Q: What surface of the target does the binder cover?

A: The target is a helix-turn-helix domain protein from Planctomycetaceae. The binder, a nanobody, covers a hydrophobic patch formed by the N-terminal loop and neighboring strands, bordered by charged helices. All structures and binding effects here come from computer prediction, not from experiment.

Q: Here are the sequences, each numbered sequentially, without antibody numbering.

Target: MPEQHGFDTSLLLTVEQVAQLLQVSPRSVWRLRSAGDLPKPVKIGGAVRWIGEELRHWIASGCPKPT

Starting binder: QVQLVESGGGLVQAGGSLRLSCAASGRTSSIIIIGWFRQAPGKEREIVGAIFIGFGSPYYADSVRGRVTISRDYAQNTVYLQMNSLKPEDTAVYYCAALAISRSSGGPDRNATIYWGQGTQVTVSS

Backbone model:
Amino acid sequence: MPEQHGFDTSLLLTVEQVAQLLQVSPRSVWRLRSAGDLPKPVKIGGAVRWIGEELRHWIASGCPKPT
Amino acid sequence: QVQLVESGGGLVQAGGSLRLSCAASGRTSSIIIIGWFRQAPGKEREIVGAIFIGFGSPYYADSVRGRVTISRDYAQNTVYLQMNSLKPEDTAVYYCAALAISRSSGGPDRNATIYWGQGTQVTVSS
Repeated sequence: MPEQHGFDTSLLLTVEQVAQLLQVSPRSVWRLRSAGDLPKPVKIGGAVRWIGEELRHWIASGCPKPT
Repeated sequence: QVQLVESGGGLVQAGGSLRLSCAASGRTSSIIIIGWFRQAPGKEREIVGAIFIGFGSPYYADSVRGRVTISRDYAQNTVYLQMNSLKPEDTAVYYCAALAISRSSGGPDRNATIYWGQGTQVTVSS
């Protein structure tokens, strides 16, 4: 499906892109989100996206459990 | 709830410079990203660059790398796009957009909305 909101994958990451970034499966990304082990995504319309800079910053910090 | 107004567009010769402004009003404290986009006739809208409010490095698209700078005037809720070494290929309508966190009752995700400005025309003549 084409991206409809204008912010592209360099800023707002899909679950597949997060999975690639973390080198895990998309299912693992959803599990980490449900467990509160990832920075919270944003929900735009019906689409769930992660802020790329937030994830990169989180990774650089050692992947701490978000609060 | 957020309004964005672009200004600073116009006609400029190739090799010239231009600074665009994006003035934000309304619930500006809810904004977490402000970005610049452009759309040339017959082409899809593309990102030019963006800044994250609070922290992070600005993002710039490869097509403009080294030629643009995004900066912010915190007191005026204004974001600027400085464009240098302009080329005819930069001719487009330039839009400002903001990703803002909506008021919500809670949940595991942050509800967000994208707000768009009306656009400002940039024309680069050879």

Mutations are always in the binder, and the residues they touch are the target's. The first step is G35→S/L99→V/R110→Q. G35 grazes F7, L99 packs against F7 and I44, and R110 grips K40 through K43 and forms a salt bridge with E54. Is predicted binding weaker or stronger?

A: Weaker. No reliable pose emerges, so contacts cannot explain why. The starting binder remains the working design.

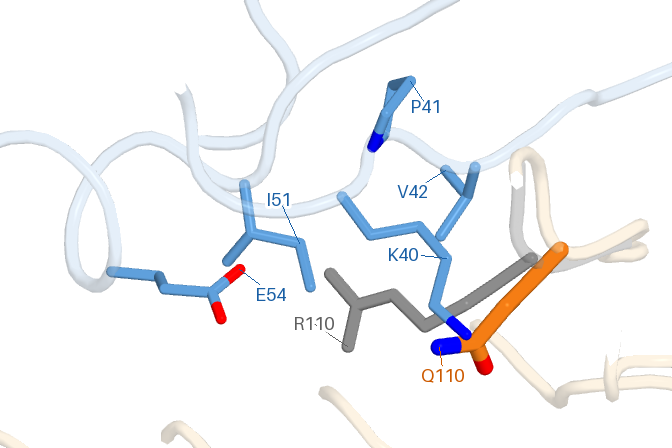
R110→Q near target K40, V42 and E54, with the old side chain gray, the new one orange and target residues blue. These views use one predicted model apiece and draw its polar contacts as dashes; the text follows the consensus of the predictions, so the two can differ.

Q: In G54→R/S57→T/P108→E, G54 has no stable partner, S57 brushes E53, and P108 brushes R33, K40 and P41. The predicted effect?

A: Improvement. Binder T57 hydrogen-bonds and packs with target E53, which binder F55 now also engages, while R54 and E108 make only glancing contacts. A better hold on E53 may be the reason. This becomes the working design.

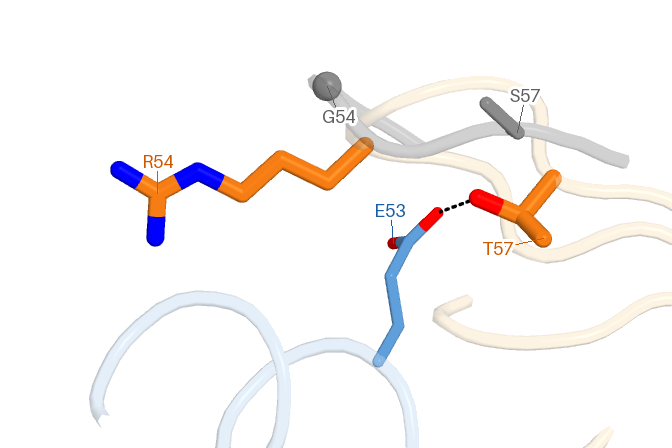
S57→T and G54→R beside target E53.

Q: Consider I32→G/A50→F/R110→H. I32 rests on I51, A50 on L11, and R110 holds V42, K43 and E54. Improvement or regression in the model?

A: A large regression, with no trustworthy pose. Lost packing, crowding and lost charge are all possible causes.

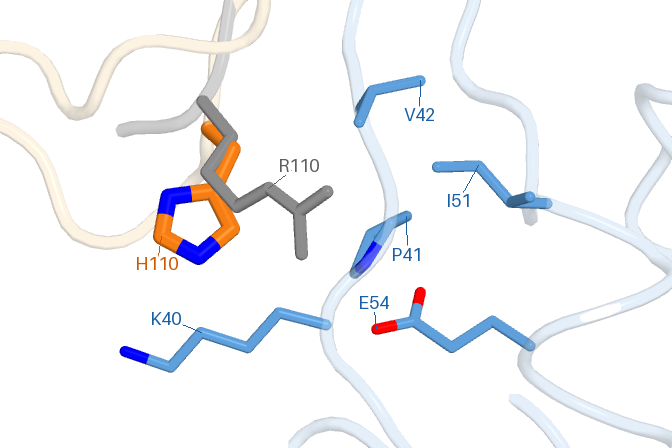
R110→H near target K40, V42 and E54.

Q: What about T57→N/R110→V/N111→Q? T57 bonds to E53, R110 holds V42, K43 and E54, and N111 grazes K43. Weaker or stronger?

A: Much weaker, as predicted. Q111 packs on K43, but V110 cannot pair with E54, and the backbone hydrogen bonds to E53 disappear. These polar losses may outweigh the added packing.

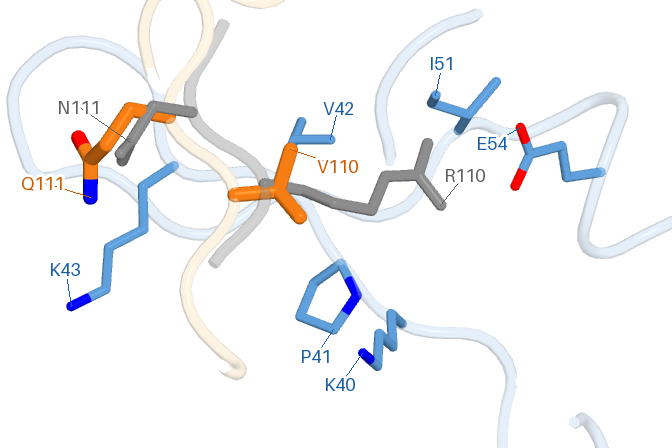
R110→V and N111→Q near target V42, K43 and E54.

Q: In I32→E/D109→T/N111→E, I32 lies against I51, while D109 and N111 just reach K43. A verdict on the computed result?

A: Improvement. E32 still packs on I51, T109 makes light contacts, and E111 settles against K43, plausibly suiting its positive charge. Binder R54 gains a salt bridge with target E54, and binder I47 packs on D8 and L11. The gain may be shared among these changes. This is the new working design, with all three carried forward.

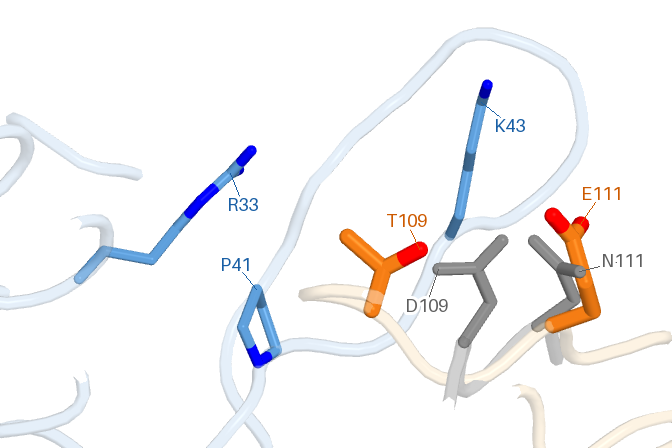
D109→T and N111→E near target R33, P41 and K43, with the old binder laid onto the new pose.

Q: Take R54→E/G107→H/R110→H. Both arginines pair with target E54, and G107's backbone bonds to K40. Does the model see an improvement or a regression?

A: A regression. The backbone bonds persist, but both salt bridges vanish, probably leaving that acidic spot poorly matched.

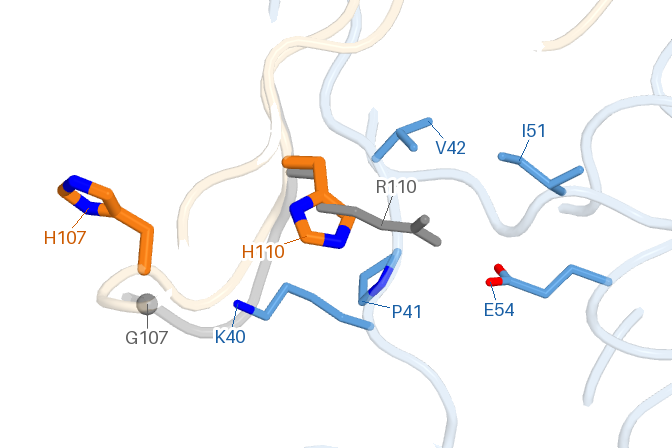
R110→H and G107→H near target K40, V42 and E54.

Q: With T57→Y/T109→E/A112→M, T57 hydrogen-bonds to E53, T109 skims R33, P41 and K43, and A112 pairs backbone to backbone with K43. Is binding expected to be weaker or stronger?

A: Far weaker, although E109 pairs with R33 and M112 reaches L12, V42, I44 and I51. Y57 loses the hydrogen bond, and binder I33 leaves F7. The methionine may wedge the surfaces apart.

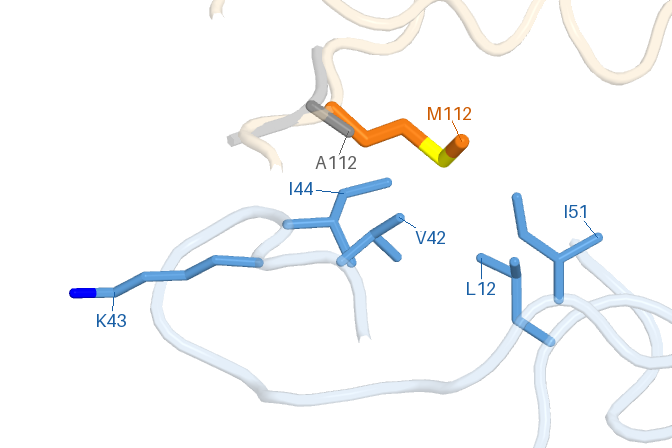
A112→M among target L12, V42, I44 and I51.

Q: G107→A/R110→F/A112→W alters residues whose backbones bond along K40 to K43, with R110 also reaching E54. The predicted consequence, briefly?

A: Steep decline. F110 keeps its backbone bonds without the salt bridge, W112 packs on H5, K43 and I44, and binder I47 loses D8 and L11. Bulk beside the strand may shift the whole binder.

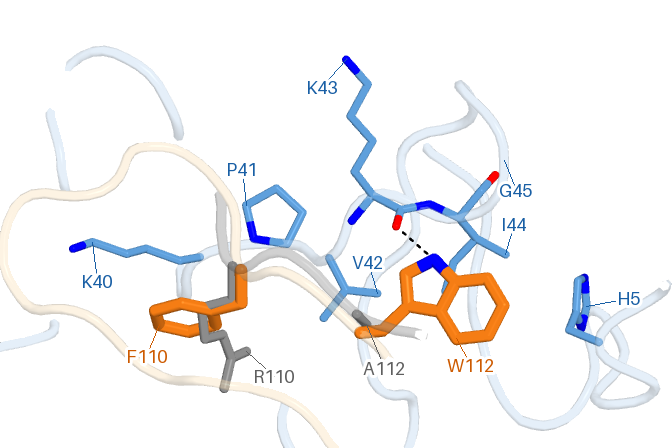
R110→F and A112→W near target H5, V42, K43 and I44.

Q: In F52→R/G106→Q/I114→Y, F52 covers L11, I51 and E53, G106 grazes K40, and I114 sits on F7 and I44. A modelled improvement or regression?

A: A large regression. R52 pairs with target E54 and Y114 bonds to F7's backbone, but binder positions 47, 50 and 52 all lose L11. Binder E32 also nears the like-charged E54. The polar gains apparently cannot replace the hydrophobic cover.

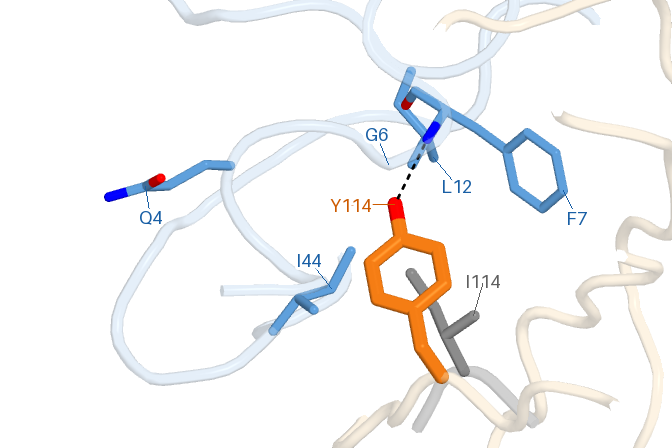
I114→Y near target G6, F7 and I44.

Q: For R54→S/Y59→H/R110→I, both arginines pair with target E54, while Y59 bonds to D8 and packs on S10 and L11. Weaker or stronger in the prediction?

A: Weaker. H59 bonds to S10 instead. Both bridges to E54 go, as does binder E108's bridge to R33, so poorer charge pairing is a likely cause.

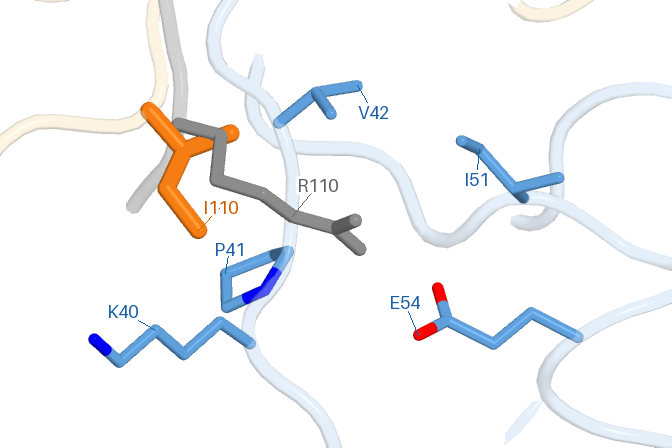
R110→I near target K40, P41 and E54.

Q: Next is F55→N/A98→W/R110→W. F55 lies across target E53, E54 and H57, A98 brushes F7, and R110 links the strand to E54. The computed effect, in short?

A: Sharp decline. N55 only hydrogen-bonds to E53, W98 finds no partner, and W110 lacks the salt bridge. Binder R103 also approaches the like-charged K40. Lost helix packing and poorer electrostatics could both contribute.

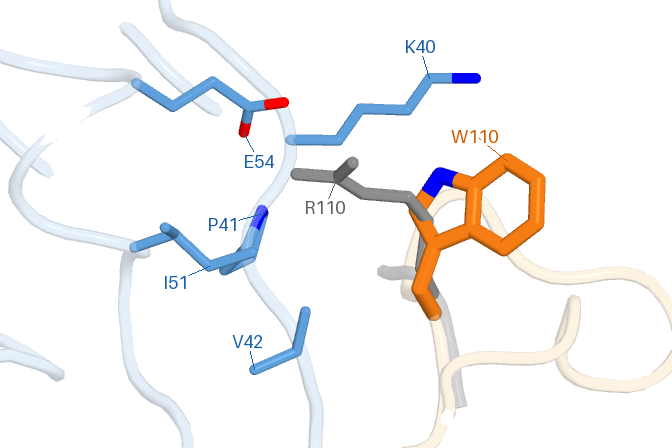
R110→W near target K40, V42 and E54.

Q: In F55→Y/T57→H/A112→F, F55 packs on that helix, T57 bonds to E53, and A112 to K43's backbone. Is a gain or a setback predicted?

A: A large setback. Y55 keeps its contacts, but the new histidine loses the hydrogen bond. F112 presses on V42, I44 and I51 while binder I47 loses D8 and L11, again suggesting too much bulk at 112.

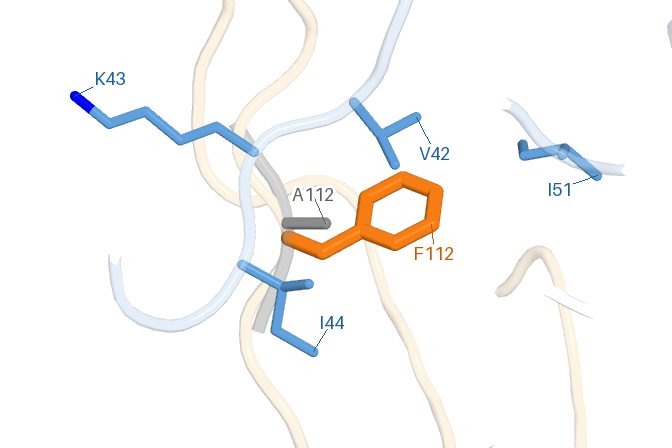
A112→F against target V42, I44 and I51.

Q: And L99→V/T109→D/A112→Y? L99 packs on L12 and I44, T109 skims R33, P41 and K43, and A112 bonds to K43. Weaker or stronger?

A: Predicted to be much weaker. D109 gains a salt bridge with K43, V99 trades I44 for F7, and Y112 packs on V42 and I44. Binder I47 again loses its partners, which fits displacement by a large residue at 112.

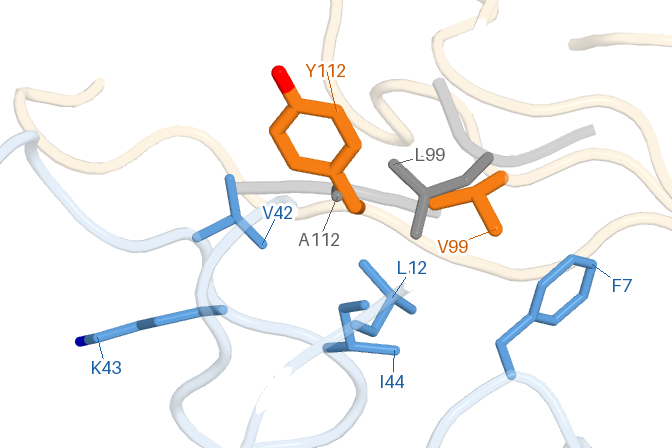
A112→Y and L99→V near target F7, L12, V42 and I44.

Q: With E32→Y/F55→H/G107→W, E32 touches I51, F55 spans target E53, E54 and H57, and G107 bonds to K40. One word from the model?

A: Decline. Y32 and W107 keep those contacts, but H55 holds only E53, and binder R54 loses its salt bridge. A looser grip on the helix may be responsible.

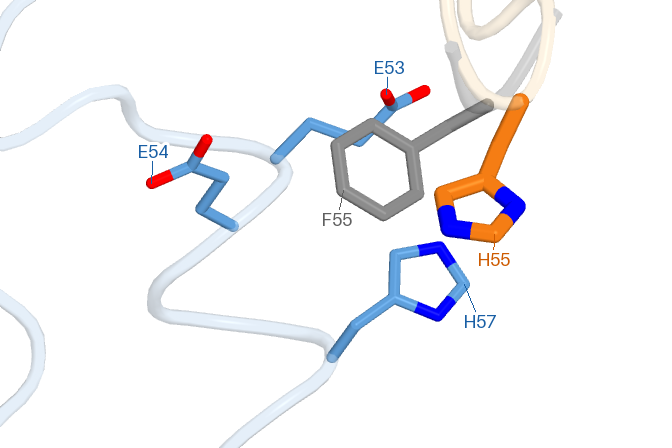
F55→H beside target E53, E54 and H57.

Q: In S105→G/G106→S/R110→Q, S105's backbone bonds to K40, G106 grazes it, and R110 holds the strand and E54. A predicted improvement or regression?

A: Neither; it performs on par, and the working design stays. Positions 105 and 106 lose contact, while Q110 keeps K40 packing and the K43 backbone bond. The contacts do not explain this tolerance, but the salt bridge from 110 appears dispensable here.

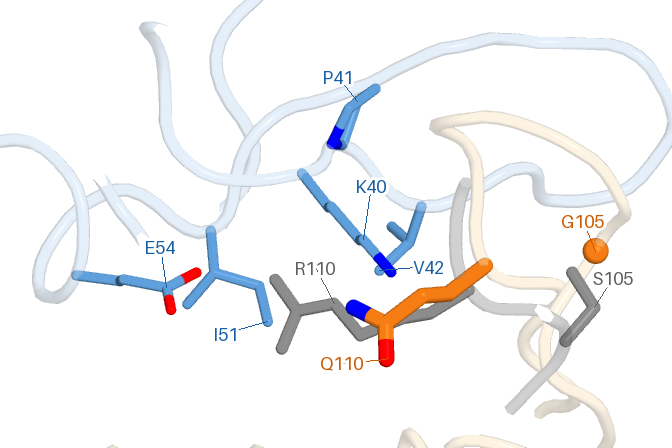
R110→Q and S105→G near target K40, P41 and E54.

Q: Then E32→D/Y59→L/E108→S. E32 packs on I51, Y59 engages D8, S10 and L11, and E108 pairs with R33. Is computed binding weaker or stronger?

A: Neither, so nothing is carried forward. D32 and S108 make only faint contacts, and L59 keeps just S10. New packing by binder L99, I101 and W116, on I51, V42 and F7 respectively, may compensate.

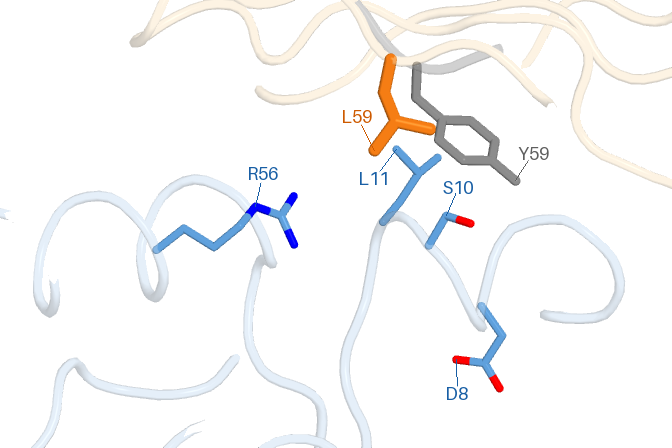
Y59→L near target D8, S10 and L11.

Q: For Y59→M/G107→P/R110→K, Y59 engages D8, S10 and L11, G107 bonds to K40, and R110 holds the strand and E54. A word for the expected effect?

A: Decline, even though K110 keeps the salt bridge. M59 retains only L11, P107 loses the K40 bond, and binder E108 leaves R33. Proline's rigidity and missing amide hydrogen may reshape the loop.

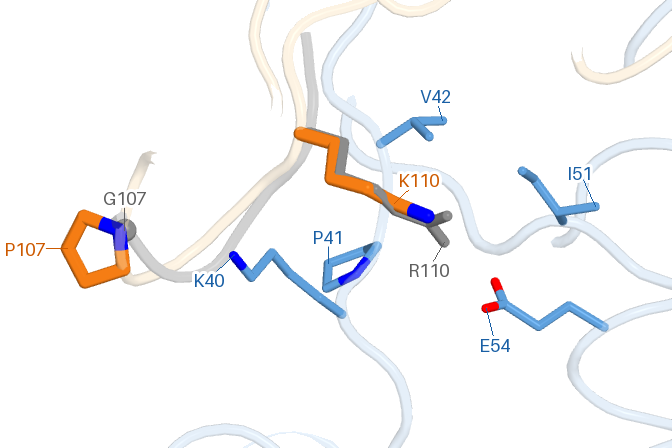
R110→K and G107→P near target K40, V42 and E54.

Q: In L99→Y/I101→F/A112→P, L99 rests on L12 and I44, I101 grazes V42, and A112 pairs with K43's backbone. Improvement or regression, by prediction?

A: A severe regression. Both rings find packing, but P112 loses the backbone bond, which proline cannot donate, and binder I114 leaves F7 and I44. Broken strand pairing and crowding are both plausible.

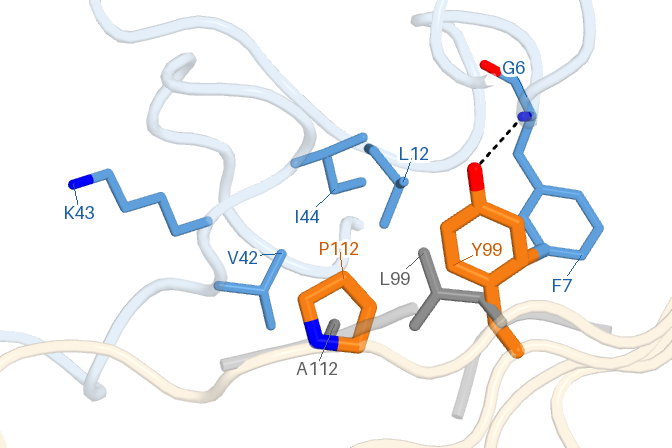
L99→Y and A112→P near target F7, K43 and I44.

Q: Consider F52→W/F55→Y/S105→I. F52 covers L11, I51 and E53, F55 lies on the helix, and S105 bonds to K40. Weaker or stronger?

A: Weaker in the model. Y55 keeps its contacts, but W52 loses I51 and I105 loses K40. The larger ring at 52 may fit less well.

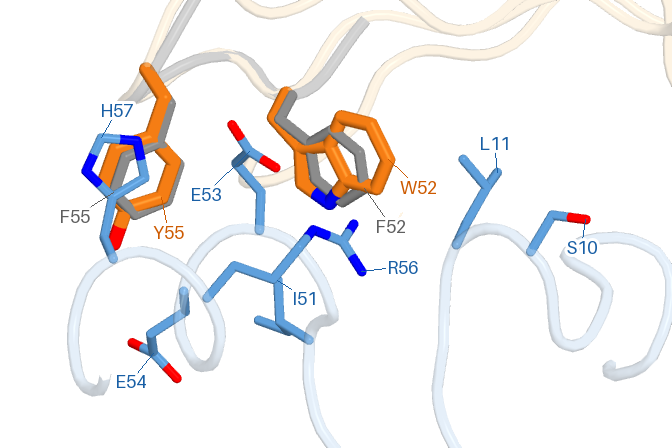
F52→W and F55→Y near target L11, I51, E53 and H57.

Q: Which design is best overall?

A: The one combining G54→R/S57→T/P108→E with I32→E/D109→T/N111→E. It is predicted to bind far better than the start, with a confidently modelled interface.

Final binder: QVQLVESGGGLVQAGGSLRLSCAASGRTSSIEIIGWFRQAPGKEREIVGAIFIRFGTPYYADSVRGRVTISRDYAQNTVYLQMNSLKPEDTAVYYCAALAISRSSGGETREATIYWGQGTQVTVSS

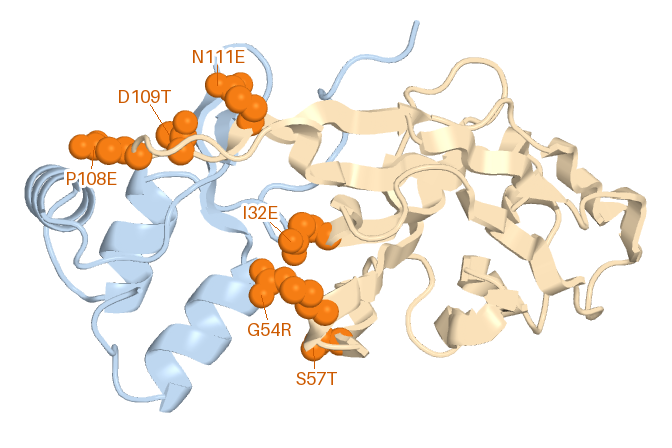
The whole final complex, with the target pale blue, the binder pale orange and side chains that differ from the start as orange spheres.

Q: What does this target want from a binder?

A: Since mutations come in groups, individual preferences are inferences. The predictions favor hydrophobic cover for target F7, L11, L12, I44 and I51, supplied by binder I33, F37, I47, F52, L99 and I114. They also favor backbone pairing with target K40 to K43 through binder positions 110 and 112, with alanine at 112.

At the acidic helix, they favor binder F55 for packing, T57 for hydrogen bonding to target E53, and R54 and R110 opposite target E54, although glutamine at 110 is tolerated in one combination. Binder E108 and E111 suit target R33 and K43, while the contacts of positions 32, 59 and 108 appear negotiable.

The predictions disfavor bulk or proline at binder 112, replacing F52 or T57, and removing both positive charges facing target E54. Extra contacts tend not to help when they displace existing packing.